Engineer: The target is a DUF1398 domain-containing protein from a Bdellovibrionales bacterium: MNKAILEETSTKSLSGEMTFPEVIMKLMSAGVESYRVDLYQNRKTFYMPNGEIYSESFDFQGPMIAADYSKAMLLSALEDIQNKRIDYRAFLKQIMLAGIANYHAYLNGRKVVYMSRNGELHVEDFPSAKK

The starting design is a 68-residue minibinder: SRSLSELEEEALELLRELGLGDQADILMDFFMAYFAKESGPPEGSEEFRREFYRQMIEFLREELEEQR

Here is the predicted structure of the unmutated complex.
């Protein structure tokens, strides 16, 4: 497991130096199967196909996670970061205000699952350029 | 000038050199979707695809250099 690549994607996501498709590409090249971001703990955990894991804290100060889930607020934050209107730090704050407690990116499953404090979920598939 | 298929094949070769041949389809789609959000040629135009591949190729070449 190349921990340096994993740490780089985390650091550069927070600094705005790396976009989400760049993160996904780098994690795929490092052999990562999935990763989870826990917003209660500010912790990111990477999962390898062989069962190996790597977990790290990330330096982030966010609001209290809202008690109620707002799908509308989550979708607005997703649209804003995908259209480069906000950076990753602002995105994390906005999804916490939408009531998101964690999310899990599945690289082989080609989707991200966002989860509220009560298990309400939203599945965001990776984008398709097909028109 | 190089054809769109020649540009696409170069991007695919670079992805294969990075060990990402099996993920090339999703990665090309992913990057193209993000590229479409920038100001530039209309999505779906030949000019859009040429600019996308040019930028993708440059990016992938830099990534290969970093992996050395």
């Amino acid at each position: 497991m190349n921990k340096a690549i994993l740490e780089e994607t985390s650091t550069k996501s927070l600094s705005g130096e790396m976009t989400f498709p760049e993160v996904i590409m780098k994690l795929m090249s490092a052999g990562v199967e999935s990763y989870r971001v826990d917003l209660y703990q500010n912790r990111k955990t990477f999962y390898m196909p062989n069962g190996e894991i790597y977990s790290e804290s990330f330096d982030f100060q966010g609001p209290m996670i809202a008690a109620d889930y707002s799908k509308a607020m989550l979708l607005s934050a997703l649209e804003d970061i995908q259209n480069k209107r906000i950076d990753y730090r602002a995105f994390l704050k906005q999804i916490m205000l939408a009531g998101i407690a964690n999310y899990h990116a599945y690289l082989n499953g080609r989707k991200v699952v966002y989860m509220s404090r009560n298990g309400e979920l939203h599945v965001e598939d990776f984008p398709s350029a097909k028109k | 000038s190089r054809s769109l298929s020649e540009l696409e094949e170069e991007a695919l070769e670079l992805l294969r050199e990075l060990g990402l041949g099996d993920q090339a389809d999703i990665l090309m789609d992913f990057f193209m979707a993000y590229f479409a959000k920038e100001s530039g040629p209309p999505e779906g135009s030949e000019e859009f695809r040429r600019e996308f591949y040019r930028q993708m190729i440059e990016f992938l070449r830099e990534e290969l250099e970093e992996q050395r």

Where do they meet?

Analyst: The binder's second helix lies across a hydrophobic target patch formed by F20, P21, I24, M25 and M28, and reaches target R110 and the loop from F126 to K130. Its third helix meets target E22, M25 and K26. All structures and effects here come from computational prediction, not measurement.

Engineer: Is binding gained or reduced with F31I+E43D?

Analyst: Predicted binding is sharply reduced. Binder F31, in the second helix, covers target P21, E22 and M25, whereas isoleucine reaches only M25. Binder loop position 43 has no lasting contact either way, so the lost ring is the likelier cause, though this pair can't prove it.

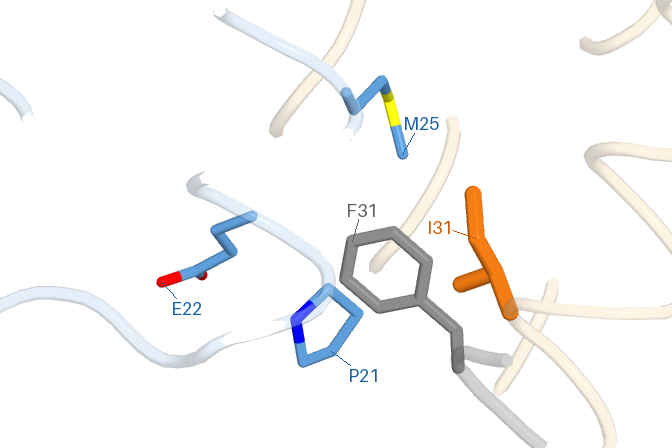
F31I beside target P21, E22 and M25, with the old side chain gray, the new one orange and target residues blue. Dashes in these pictures mark polar contacts in a single prediction; the text follows the consensus of the predictions, so the two can differ.

Engineer: Say whether M32A raises binding.

Analyst: It doesn't; it lowers predicted binding greatly. Methionine and alanine at this second-helix position both just graze target A129, so direct contact doesn't explain it. The binder shifts, and its L20 and I26 lose target M25 and F126, respectively. Perhaps the methionine helps seat the helix.

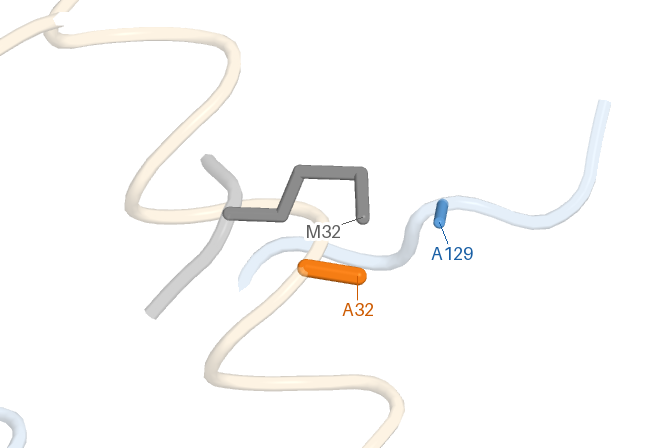
M32A near target A129.

Engineer: Before I put L20Y+Q23W on the order sheet, does it hurt binding?

Analyst: Yes, predicted binding suffers badly. Early in the second helix, tyrosine keeps target M25 and S29 but loses M28, while tryptophan keeps M28 and adds L107 and N108. Binder D25 loses its salt bridge to target R110. Two bulky rings may fit poorly here despite their reach.

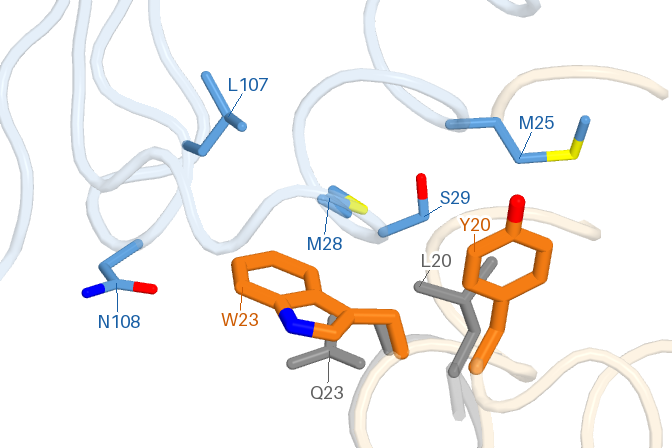
L20Y+Q23W with target M25, M28, S29, L107 and N108.

Engineer: Does L20V retain, exceed or fall short of the parent's binding?

Analyst: It falls short in the prediction. Leucine spans target M25, M28 and S29, and the shorter valine keeps only M28. A new hydrogen bond from binder Q23 to target N108 apparently doesn't compensate.

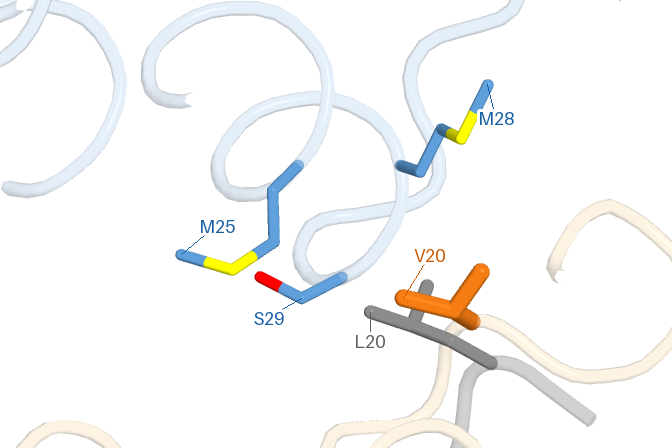
L20V beside target M25, M28 and S29.

Engineer: Is binding gained or reduced with I26F+Q67S?

Analyst: Gained, as modelled, and this becomes the parent. In the second helix, F26 keeps isoleucine's contacts with target R110 and F126 and adds M28. Binder A33 and Y34 also extend their contacts, although binder D25's salt bridge goes. Position 67, in the third helix, gives up only a glancing touch of target S29. A ring suits arginine and aromatic neighbors, making F26 the plausible contributor, but the mutations aren't separated.

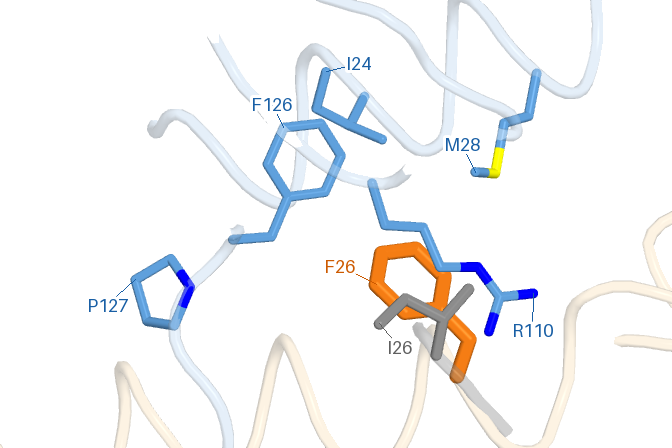
I26F among target I24, M28, R110, F126 and P127.

Engineer: Does D29K raise binding?

Analyst: It doesn't; predicted binding is flat, so the parent stays. Binder D29, midway along the second helix, rests against target S128 and A129 and hydrogen-bonds to A129's backbone. Lysine holds A129 through a backbone-to-backbone bond, which may explain why reversing the charge is tolerated.

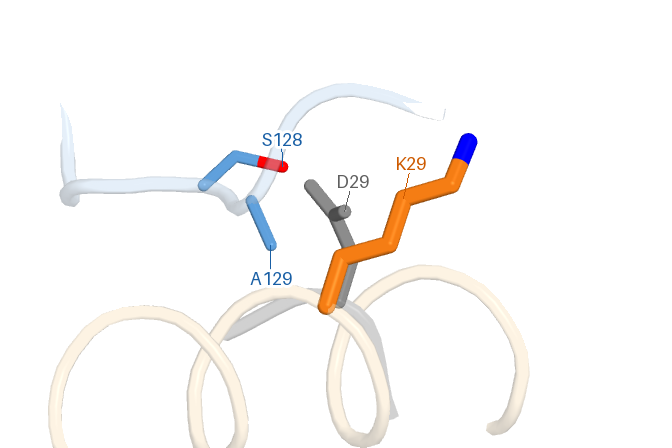
D29K next to target S128 and A129.

Engineer: Before I order F31P, does it hurt binding?

Analyst: Yes, the computed loss is large. Proline keeps target P21 but gives up E22 and M25, and binder E38 loses its salt bridge to target K84. Proline also lacks the backbone hydrogen a helix needs, so distortion may add to the cost.

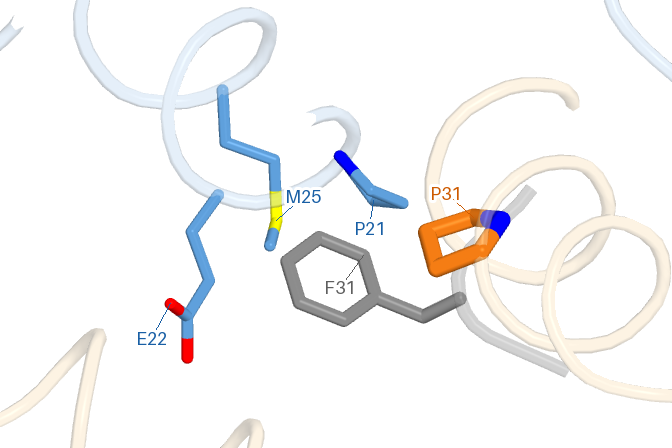
F31P facing target P21, E22 and M25.

Engineer: How does L27A+K37R compare with the parent?

Analyst: It falls far short in predicted binding. Both sit in the second helix. Alanine keeps target M25 but loses M28, while arginine trades lysine's contact with target N83 for Q82. I suspect the lost hydrophobic bulk, since position 37 keeps its charge, but neither mutation is isolated.

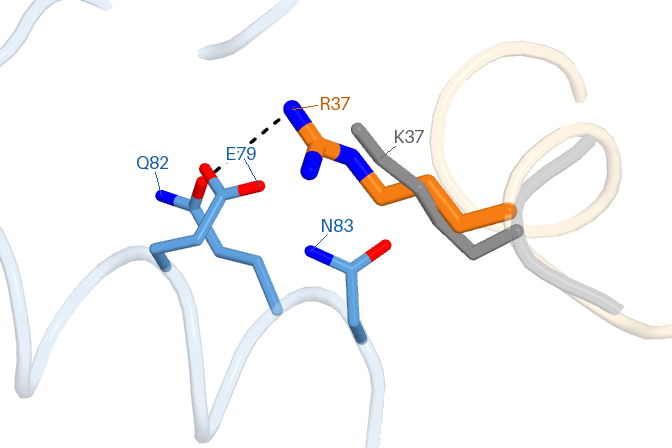
K37R near target E79, Q82 and N83.

Engineer: Is binding gained or reduced with F31I+A33I?

Analyst: Greatly reduced, by prediction. Binder I31 reaches only target P21, leaving E22 and M25. Along the same helix, I33 meets target P127, S128 and A129 just as alanine does. The missing ring at 31 is again a suspect, though extra bulk at 33 could contribute.

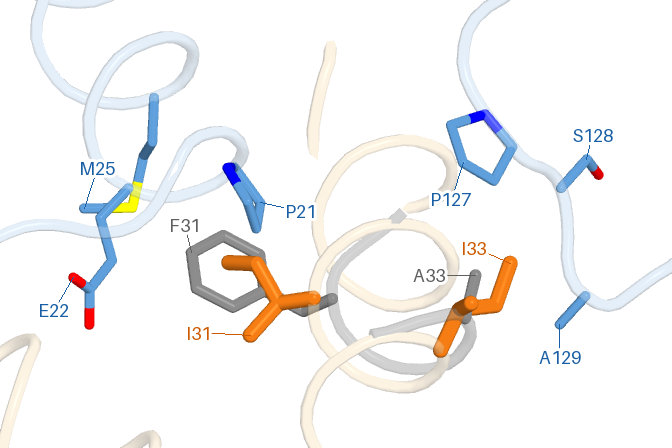
F31I+A33I with target P21, E22, M25, P127, S128 and A129.

Engineer: Say whether L20V+D22E raises binding.

Analyst: It doesn't; modelled binding is about level, and the parent stays. Valine loses target M25 but this time keeps S29 as well as M28. Nearby binder position 22 has no stable contact with either acid. Valine's earlier cost seems to depend on context, though both the parent and the accompanying mutation differ here.

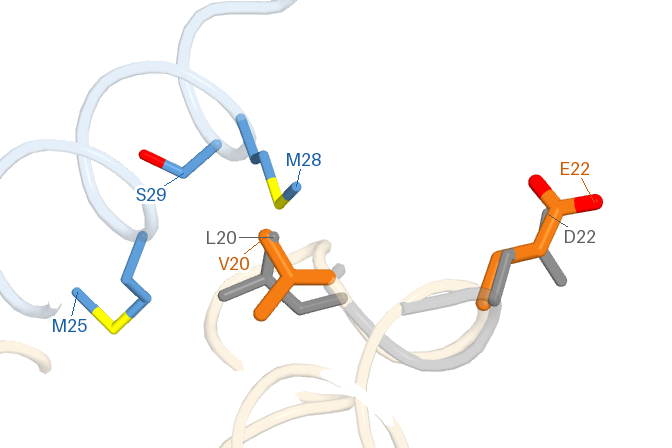
L20V+D22E, with target M25, M28 and S29.

Engineer: If I order E43D, does binding suffer?

Analyst: No, it's predicted to be essentially neutral, and isn't carried forward. The loop glutamate only brushes target A129 and K130, so shortening it sacrifices little. That points to F31I as the cause of the first round's drop, albeit on an earlier parent.

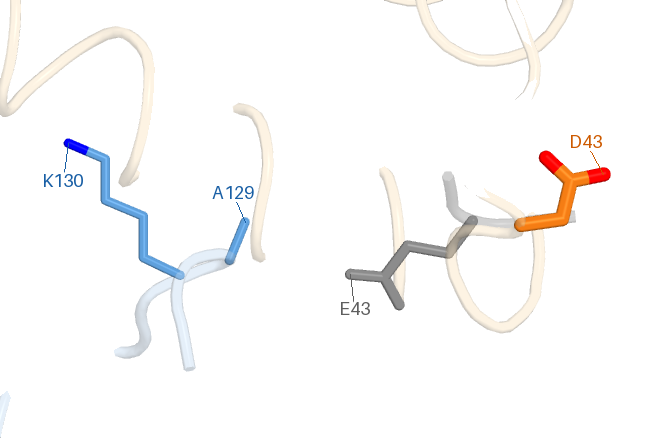
E43D near target A129 and K130.

Engineer: Does A33L retain, exceed or fall short of the parent's binding?

Analyst: It's expected to fall short. Alanine nestles against target P127, S128 and A129, while leucine keeps only P127. Binder F30, M32 and Y34 also lose contacts with that loop, suggesting that leucine props it away from the helix.

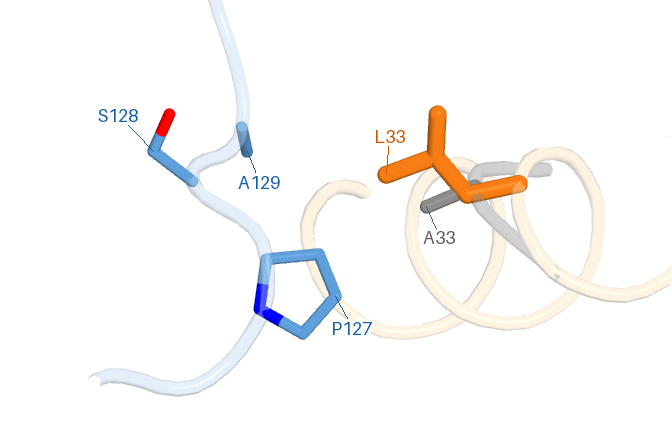
A33L against target P127, S128 and A129.

Engineer: Is binding gained or reduced with F59N?

Analyst: Neither; predicted binding is about unchanged, so the parent stands. Binder F59, in the third helix, lies against target E22 and M25, while asparagine merely skims E22. Binder L60 picks up M25 and binder E66 forms a salt bridge with target K26, which may make up the difference.

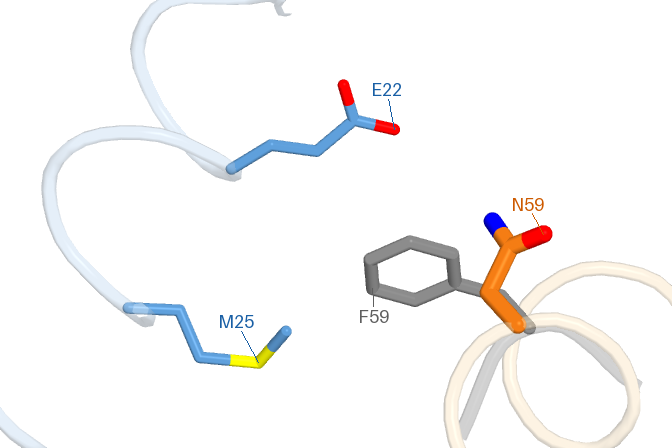
F59N beside target E22 and M25.

Engineer: Does F31L+F59H raise binding?

Analyst: It doesn't; computed binding drops steeply. Binder L31 keeps only target P21. The binder shifts, with H59 meeting target I5, M25 and K26 and hydrogen-bonding to S29, while binder L20 loses target M25 and M28. The new contacts seem a poor exchange for that hydrophobic coverage.

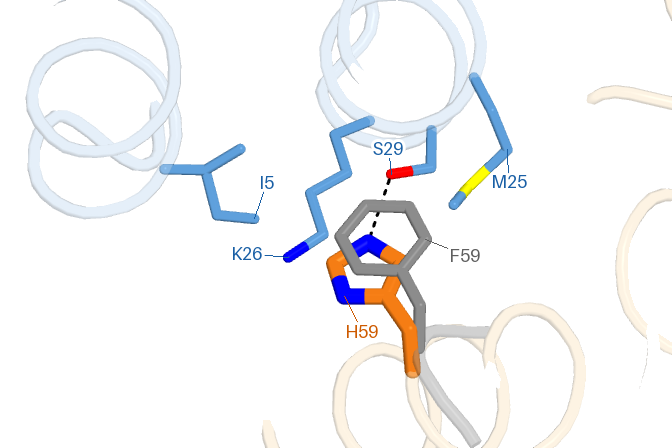
F59H with target I5, M25, K26 and S29, the old binder overlaid on the new pose.

Engineer: Before F31L+F59L goes on the order sheet, does it hurt binding?

Analyst: Yes, predicted binding suffers, though less severely. Binder L59 preserves the contacts with target E22 and M25, while L31 again holds only P21. Since position 59 tolerates even asparagine, the change at 31 is the likelier cause.

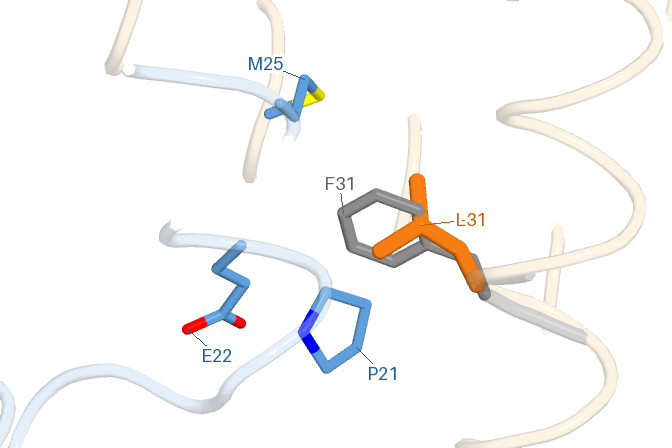
F31L facing target P21, E22 and M25.

Engineer: Where does F30L stand against the parent?

Analyst: It exceeds it in predicted binding and becomes the parent. In the second helix, binder F30 touches target F20, P21, I24, F126 and P127, and leucine keeps just P21 and I24. However, binder F26 now reaches target I24, and binder D29 hydrogen-bonds to target K130's backbone. The smaller side chain may let its neighbors settle in better.

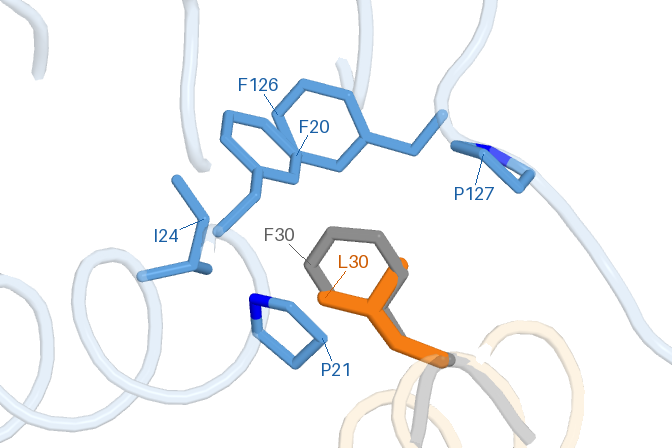
F30L among target F20, P21, I24, F126 and P127.

Engineer: Is binding gained or reduced with F26L+L30F?

Analyst: Heavily reduced in the prediction. Binder F30 regains its former contacts, but L26 loses target I24, and binder D29 loses hydrogen bonds to target S128 and A129's backbone. The ring and the leucine apparently aren't interchangeable, though the swap doesn't show how the cost divides.

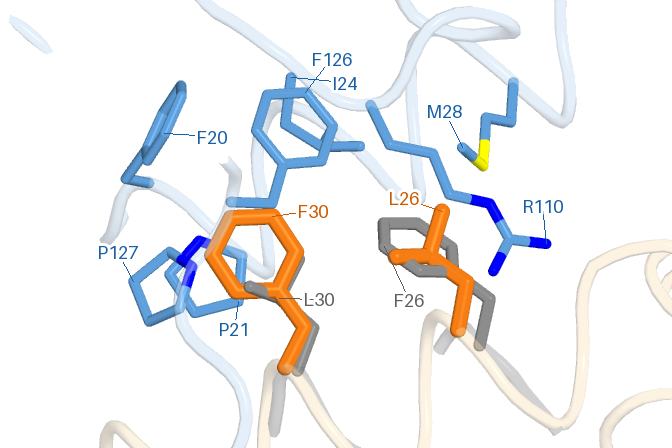
F26L+L30F with target F20, P21, I24, M28, R110, F126 and P127.

Engineer: Which design comes out best overall?

Analyst: The one carrying I26F+F30L+Q67S, with a confidently modelled interface and far better predicted binding than the start: SRSLSELEEEALELLRELGLGDQADFLMDLFMAYFAKESGPPEGSEEFRREFYRQMIEFLREELEESR

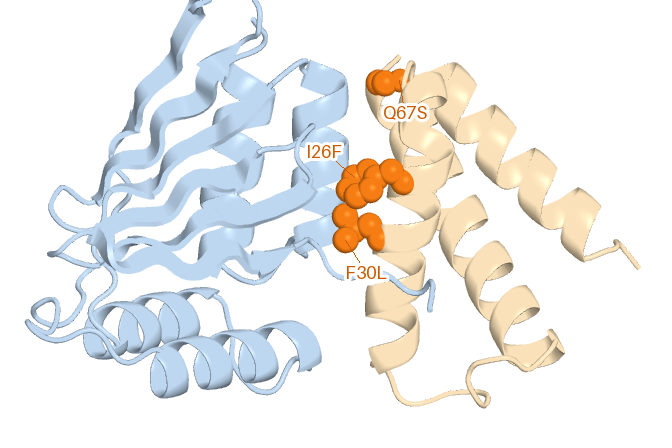
The final complex, with the target pale blue, the binder pale orange and side chains changed from the start as orange spheres.

Engineer: So what does this target want from a binder?

Analyst: The predictions favor a well-fitted hydrophobic face on the second helix. Binder position 31 appears to need its phenylalanine over target P21, E22 and M25, since every variant replacing it fares worse. They favor phenylalanine at binder 26, against target I24, M28, R110 and F126, paired with leucine at 30. Leucines at binder 20 and 27 cover target M25 and M28, although the evidence is mixed for 20 and indirect for 27. Beside the target's P127 to A129 stretch, a small alanine is preferred at binder 33, with methionine kept at 32.

Binder positions 29, 43 and 59 tolerate the single mutations tried. The predictions argue against proline within the helix, paired large rings at 20 and 23, and extra bulk at 33. Here, a side chain that touches more of the target doesn't necessarily fit it better.